# Designing a nanobody against a DUF2190 protein

The target is a DUF2190 domain-containing protein from Sphingomonadales, and the sequence here may be one domain of it. Its binding site is a largely hydrophobic surface of strands and loops, with a few basic side chains.

Target sequence: MQKKPILTLSVAAAEALTKNRFVSHDGSQTGAGEKAFGVAPYDVAAGEAAPLDVIGTTLLELGGTVTVGMGLKADASGRAVDHGGAGSLNARALQAGAIGDVVEAILIP

Starting nanobody (VHH): EVQLVESGGGLVQPGGSLRLSCAASGRTDDISFMAWFRQAPGQEREFVAGIIWRRGRMLYADSVRGRFTNSRDNSKNTLYLQMNSLRAEDTAVYYCAALLQSAIDRGEVSEETLYWGQGTLVTVSS

Here is the predicted structure of the unmutated complex.
Amino acid sequence: MQKKPILTLSVAAAEALTKNRFVSHDGSQTGAGEKAFGVAPYDVAAGEAAPLDVIGTTLLELGGTVTVGMGLKADASGRAVDHGGAGSLNARALQAGAIGDVVEAILIP
Amino acid sequence: EVQLVESGGGLVQPGGSLRLSCAASGRTDDISFMAWFRQAPGQEREFVAGIIWRRGRMLYADSVRGRFTNSRDNSKNTLYLQMNSLRAEDTAVYYCAALLQSAIDRGEVSEETLYWGQGTLVTVSS
């Protein structure tokens, strides 16, 4: 499984962050339907510097069934789920998968 | 299909200021992200400052935060970088880069699919 980030930026983690999930600009784990700033490549403890993939492709844990090309939003735990036409569009899947899978996705800034 | 032209580089003393411009032309309505990168001799190219175009979110590398200010003029598709309190370590060629939404839509995002200007030299020297 590969990713190709173009830009990785650090934020201070406002809470414990789980790898391969969306992270918001304020350093929190992105909530349901909220706009993400980037994705953390590994778990980060609260208060630590979190390197986030911001531009390019990244690896995302799925919170539901996803098909290739599907628009993705965050669920309540910051996992990628079908955007379904509501909430913030955070990424587009490059691979298909099911809940708990990790897939490559392109970030939509 | 986007062309980027940087200007405003030059020689300046430590503590001085410069303002860089990056004028975009072509398919400018398709721009998603624009940014300044820099490369000093013997160093890897590094991010300096950028903007998520439609959201207006300004991004800064830690090394320039508080000294450099990003700005834009949507009517002219121009990205500016106001550089204050310049230091010798800011010496580099500064490049403008753009990412198009169409590249995102095709899943083709890499350094090779970014559009780059030719660069403008900034020298900070006593």

Numbering runs sequentially along each chain, not by an antibody scheme. Nothing here has been measured: both the structures and the outcomes are computed. Each step makes substitutions in the working design, the best nanobody so far.

## Step 1: F33W

What does F33W, a larger aromatic ring in CDR1, do?

Prediction: It ranks about the same. F33 lies against target L7 and I55, and tryptophan keeps both while also reaching I6. The added contact brings no evident advantage, so F33 stays.

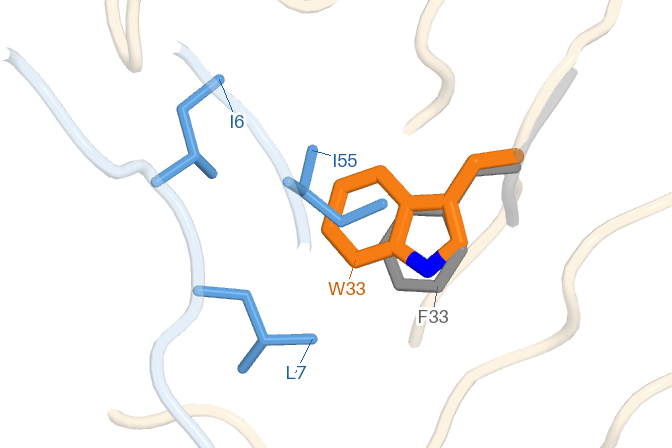
F33W near target I6, L7 and I55, with the old side chain gray, the new one orange and target residues blue. Dashes in these pictures mark polar contacts in a single prediction; the text counts only contacts that most of the models share.

## Step 2: E111S

Does it matter if E111S removes a negative charge from CDR3?

Prediction: The calculation is indifferent. Glutamate and serine both only graze target I6, which suggests that the interface asks little of this side chain. E111 is kept.

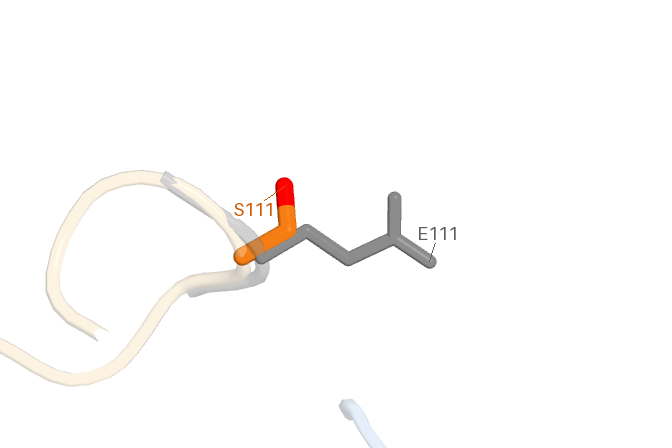
E111S, with no target residue close enough to be drawn.

## Step 3: I52F+R55M

How does CDR2 respond to I52F+R55M, which adds a ring and removes a charge?

Prediction: The pair is strongly disfavored. Beforehand, binder I52 rests on target P109, and binder R55 lies against target K35 despite their like charges. Afterward, the nanobody cannot be placed reliably. A rigid phenyl ring may fit poorly beside P109, but either substitution could be responsible. Neither is kept.

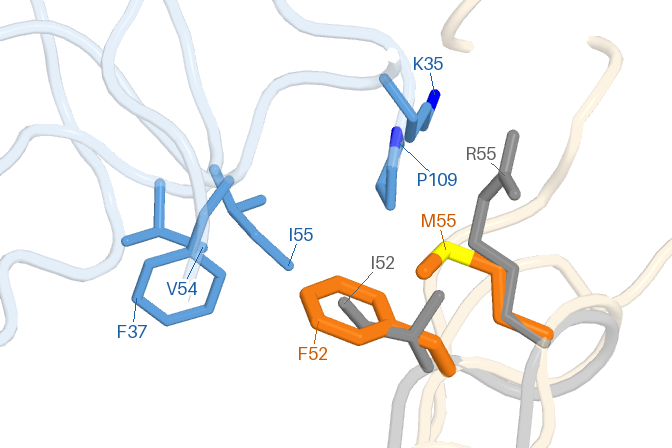
I52F+R55M with target K35, F37, V54, I55 and P109.

## Step 4: S32A+L99I

What follows from S32A+L99I, conservative changes in CDR1 and CDR3?

Prediction: The variant ranks worse and is dropped. Alanine loses serine's light touch on target P109, while position 99 brushes target I55 as before. Binder V109 also loses contact with target G56, so one or both substitutions may shift how CDR3 sits.

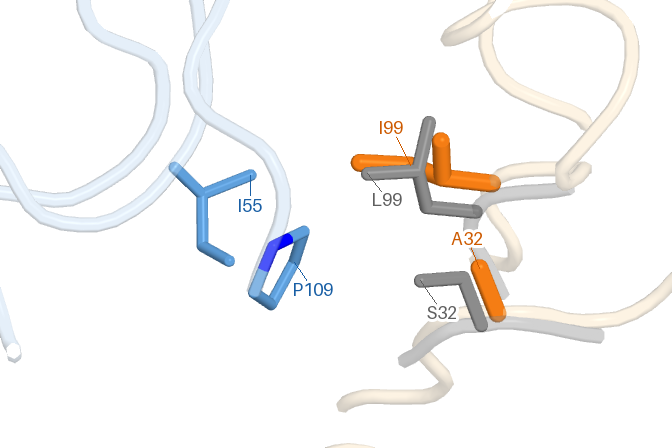
S32A+L99I with target I55 and P109.

## Step 5: R57L+L114M

What happens with R57L+L114M, placing leucine in CDR2 and methionine in CDR3?

Prediction: This nanobody is predicted to bind more tightly. Position 57 still meets target H25 and F37, and position 114 still meets target I6, so the contacts alone do not explain the gain. Leucine may suit those aromatic rings better than charged arginine, although its effect is not isolated. Both substitutions enter the working design.

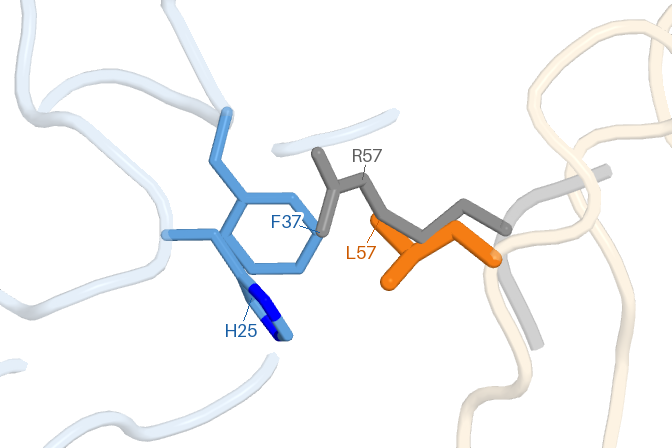
R57L with target H25 and F37.

## Step 6: V109Y

How does V109Y, a large aromatic in place of a small CDR3 side chain, fare?

Prediction: It is predicted to be very harmful. Valine sits against target I6, G56 and I106, and tyrosine adds I55 to these. Touching more residues need not mean fitting better: the ring may crowd this spot or bury its hydroxyl without a partner. V109 stays.

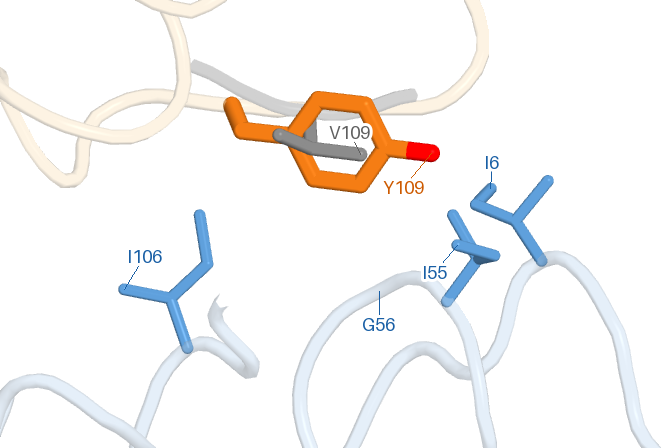
V109Y with target I6, I55, G56 and I106.

## Step 7: S32Y+L57R+E112D

What comes of S32Y+L57R+E112D, which alters CDR1, CDR2 and CDR3 together?

Prediction: It ranks far worse and is discarded. In the working design, S32 grazes target P109, L57 lies on target H25 and F37, and E112 has no lasting contact. The variant has no dependable binding position. Restoring arginine may undo the earlier gain, but the starting nanobody docks with R57, so another change probably contributes.

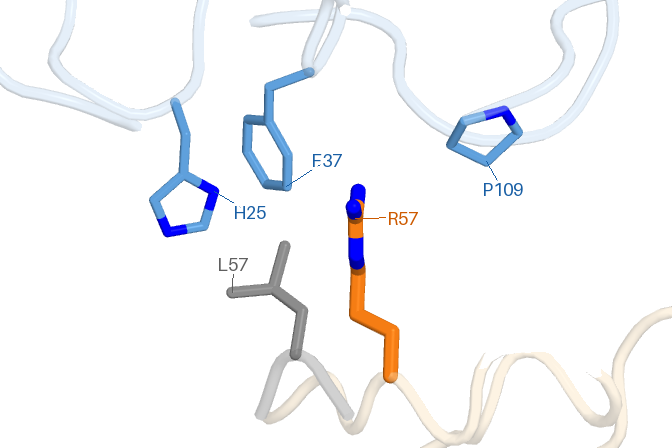
L57R with target H25, F37 and P109.

## Step 8: L57F+I104N

What is the effect of L57F+I104N, an aromatic in CDR2 and an amide in CDR3?

Prediction: The calculation strongly disfavors it. Binder L57 starts against target H25 and F37, and binder I104 against target P109, but the variant yields no trustworthy complex. Making a hydrophobic contact polar is a plausible cost, as is extra bulk at 57. The working design is unchanged.

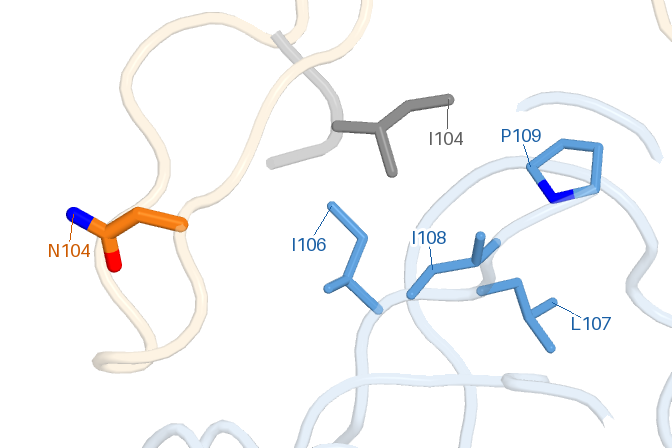
I104N, laid onto the earlier design's pose, with target I106, L107, I108 and P109.

## Step 9: E112D

What does E112D, a shorter acid in CDR3, do alone?

Prediction: It is predicted to be harmless, with no gain, so E112 stays. Neither side chain holds a contact with the target. This points suspicion in step 7 toward the bulky S32Y, alone or combined with L57R.

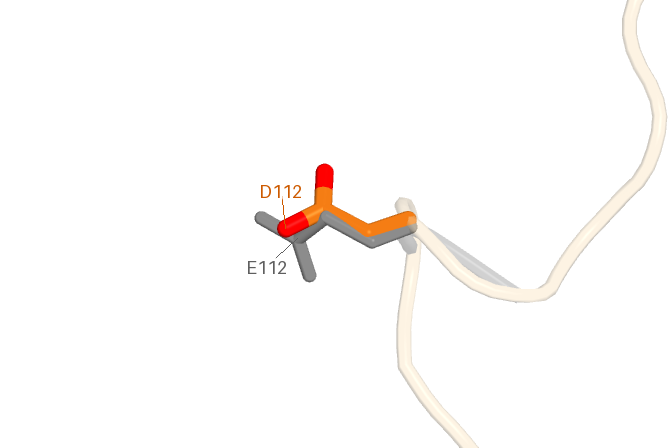
E112D, with no target residue near enough to be shown.

## Step 10: L59S

How does L59S, a small polar residue in CDR2, affect the interface?

Prediction: Binding is expected to be much weaker. Leucine spans target L9 and F37, whereas serine reaches only L9. A new hydrogen bond from binder R55 to the backbone of target A36 does not compensate. This lone substitution suggests that hydrophobic coverage of F37 matters, and L59 is retained.

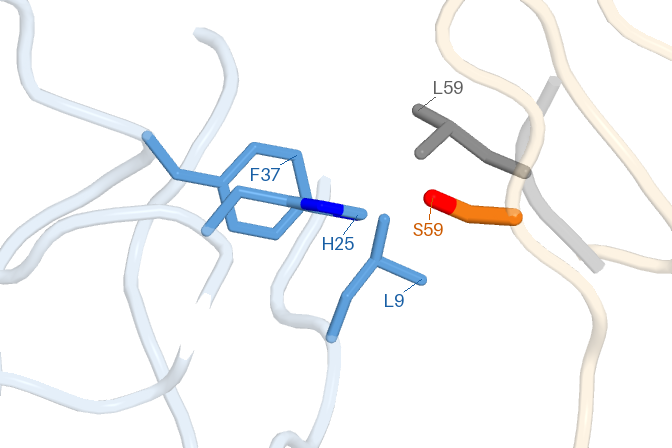
L59S with target L9, H25 and F37.

## Step 11: D29F+S32V+M114L

Where does D29F+S32V+M114L lead, making CDR1 more hydrophobic and returning leucine to CDR3?

Prediction: The combination is favored by the calculation. V32 settles against target P109, which serine only skims, while binder I104 loses its contact there. Position 29 has no stable contact before or after, and position 114 stays on target I6. Valine on the nonpolar proline ring is a plausible source of the gain, but no variant isolates it. All three substitutions carry forward.

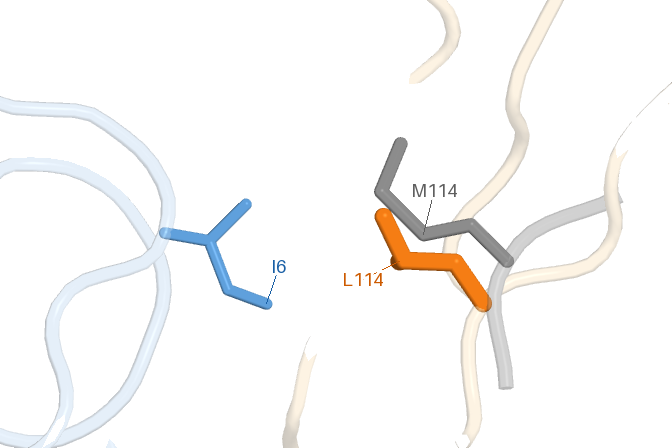
M114L with target I6.

## Step 12: L57T+V109W

What results from L57T+V109W, shrinking a CDR2 side chain and enlarging one in CDR3?

Prediction: It ranks far worse and is set aside. Threonine loses leucine's contact with target F37 and scarcely reaches H25. Tryptophan keeps valine's target partners G56 and I106, adds I6, I55 and T57, and hydrogen-bonds to the K4 backbone. Meanwhile, binder V32 leaves target P109, and the charge of binder R55 comes close to that of target K35. As with tyrosine, bulk at 109 may disturb the fit, though the loss at 57 could also count.

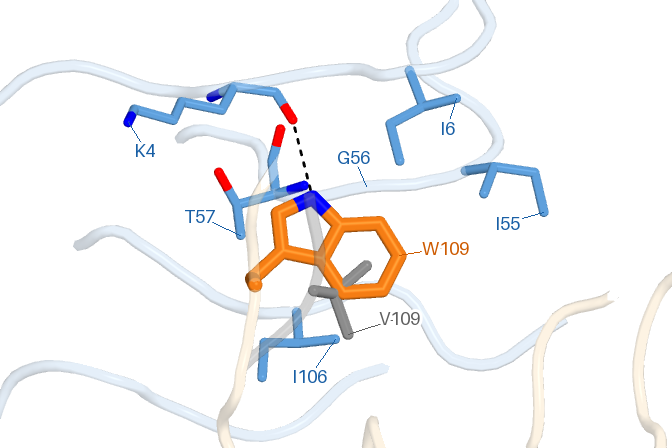
V109W with target K4, I6, I55, G56, T57 and I106.

## Step 13: G107L

What if G107L gives a CDR3 glycine a hydrophobic side chain?

Prediction: It is predicted to be helpful. Glycine makes only glancing contact with target L94 and I106. Leucine nestles against both and extends to target G69 and R92, probably covering nonpolar surface that glycine leaves open. L107 joins the working design.

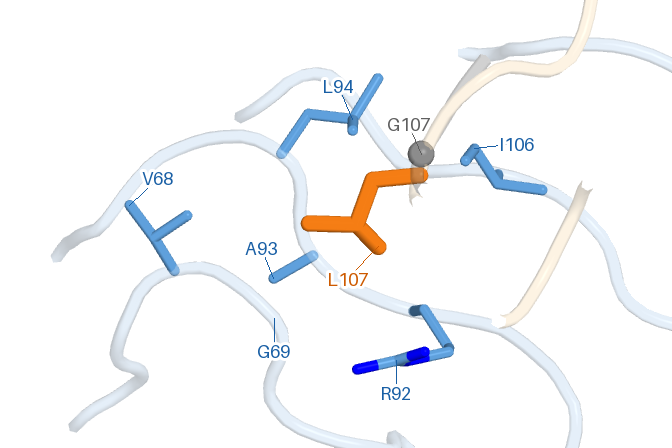
G107L with target V68, G69, R92, A93, L94 and I106.

## Step 14: L99S+L114E

How does CDR3 take L99S+L114E, which exchanges leucines for polar residues?

Prediction: Much weaker binding is predicted. L99 lightly touches target I55 and P109, and L114 rests on target I6, but the variant's placement is uncertain. A charge beside I6 is probably costly, and L99 may help support the loop. The effects cannot be separated, and both leucines stay.

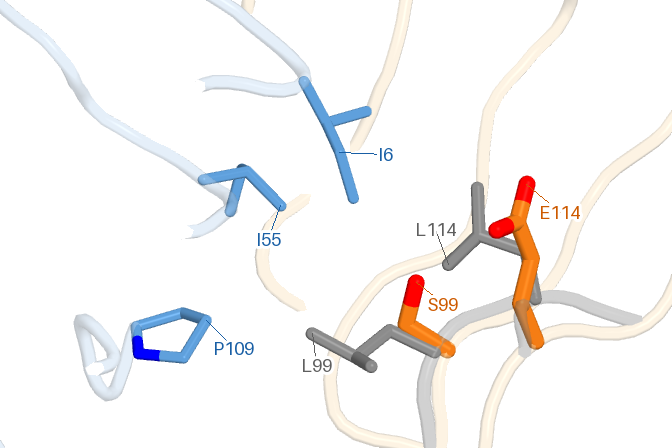
L99S+L114E, laid onto the earlier design's pose, with target I6, I55 and P109.

## Step 15: I52T+E108S+V109I

What does I52T+E108S+V109I do across CDR2 and CDR3?

Prediction: It is disfavored and is not carried forward. Position 52 still meets target P109, and 108 still grazes target I106. Isoleucine at 109 adds target I6 and G56 to valine's I106 contact, but binder L107 loses I106. Backbone hydrogen bonds from binder I104 and D105 to target R92 give way to a D105 salt bridge with R92. The loop seems to settle less well, though the responsible substitution is unclear.

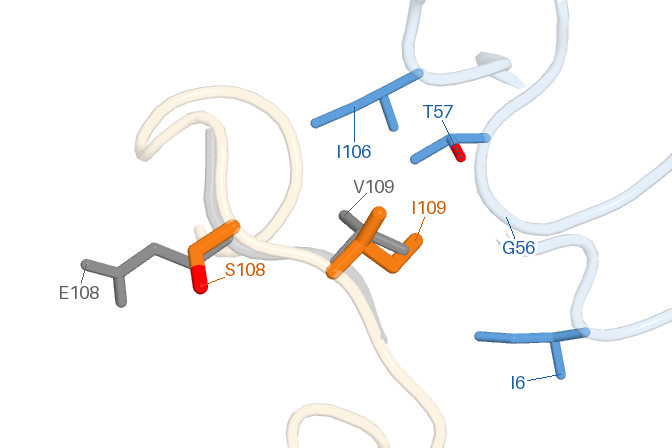
E108S+V109I with target I6, G56, T57 and I106.

## Step 16: I52V+R55G+E111G

What happens when I52V+R55G+E111G trims side chains in CDR2 and CDR3?

Prediction: The variant ranks worse and is not adopted. Valine keeps the contact with target P109, and position 111 still brushes target I6, but G55 loses arginine's contact with target K35. Binder I104 and D105 again lose their backbone hydrogen bonds to target R92 as the D105 salt bridge appears. These losses, or loops loosened by glycine, may explain the decline.

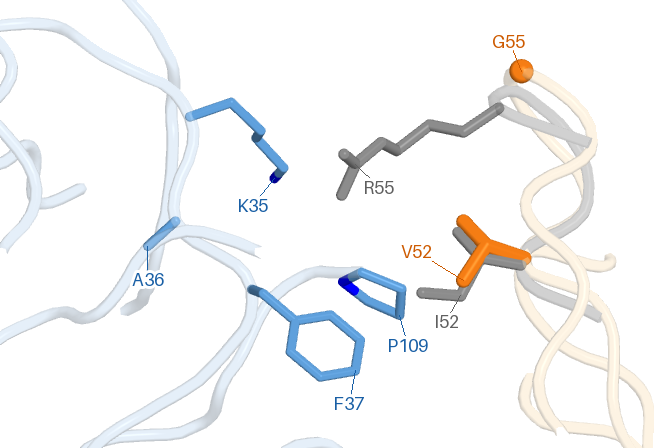
I52V+R55G with target K35, A36, F37 and P109.

## The final design

The best design overall carries D29F+S32V+R57L+G107L. It ranks far better than the start, and its interface is predicted with confidence.

Final sequence: EVQLVESGGGLVQPGGSLRLSCAASGRTFDIVFMAWFRQAPGQEREFVAGIIWRRGLMLYADSVRGRFTNSRDNSKNTLYLQMNSLRAEDTAVYYCAALLQSAIDRLEVSEETLYWGQGTLVTVSS

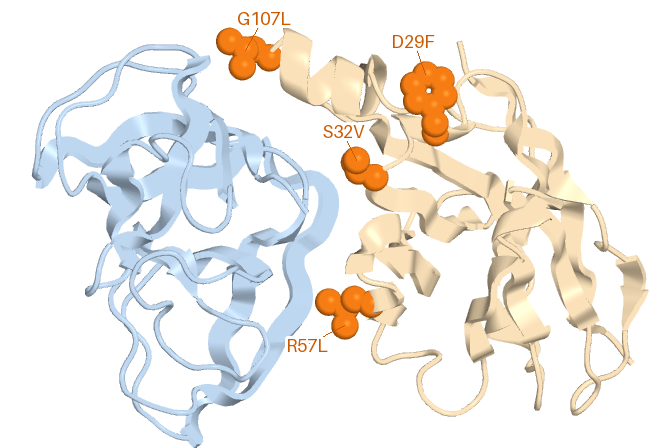
The final complex, with the target pale blue, the binder pale orange and side chains that differ from the start as orange spheres.

## What this target wants from a binder

The predictions favor broad hydrophobic coverage. Binder F33 lies on target L7 and I55, where tryptophan does about as well, and framework F47, never varied, lies on target L7 and L9. Medium aliphatic side chains supply much of the rest. The clearest evidence supports binder L59 on target L9 and F37, and binder L107 on target G69, R92, L94 and I106.

Combined substitutions give less certain support to binder L57 on target H25 and F37, V32 and I52 on target P109, and L114 on target I6. Binder I104 lies against target R92, I106 and I108, and the predictions appear to prefer the backbone hydrogen bonds of binder I104 and D105 with R92 over a salt bridge there. Neither variant that replaces binder R55 is favored, despite its like-charged neighbor, target K35.

The predictions argue against large aromatics at binder 109, where valine is preferred, and against a small polar residue at 59. More tentatively, they discourage aromatics at 32 and 52 and polar residues at 57, 104 and 114. They favor side chains that cover open hydrophobic surface while leaving the neighboring contacts in place.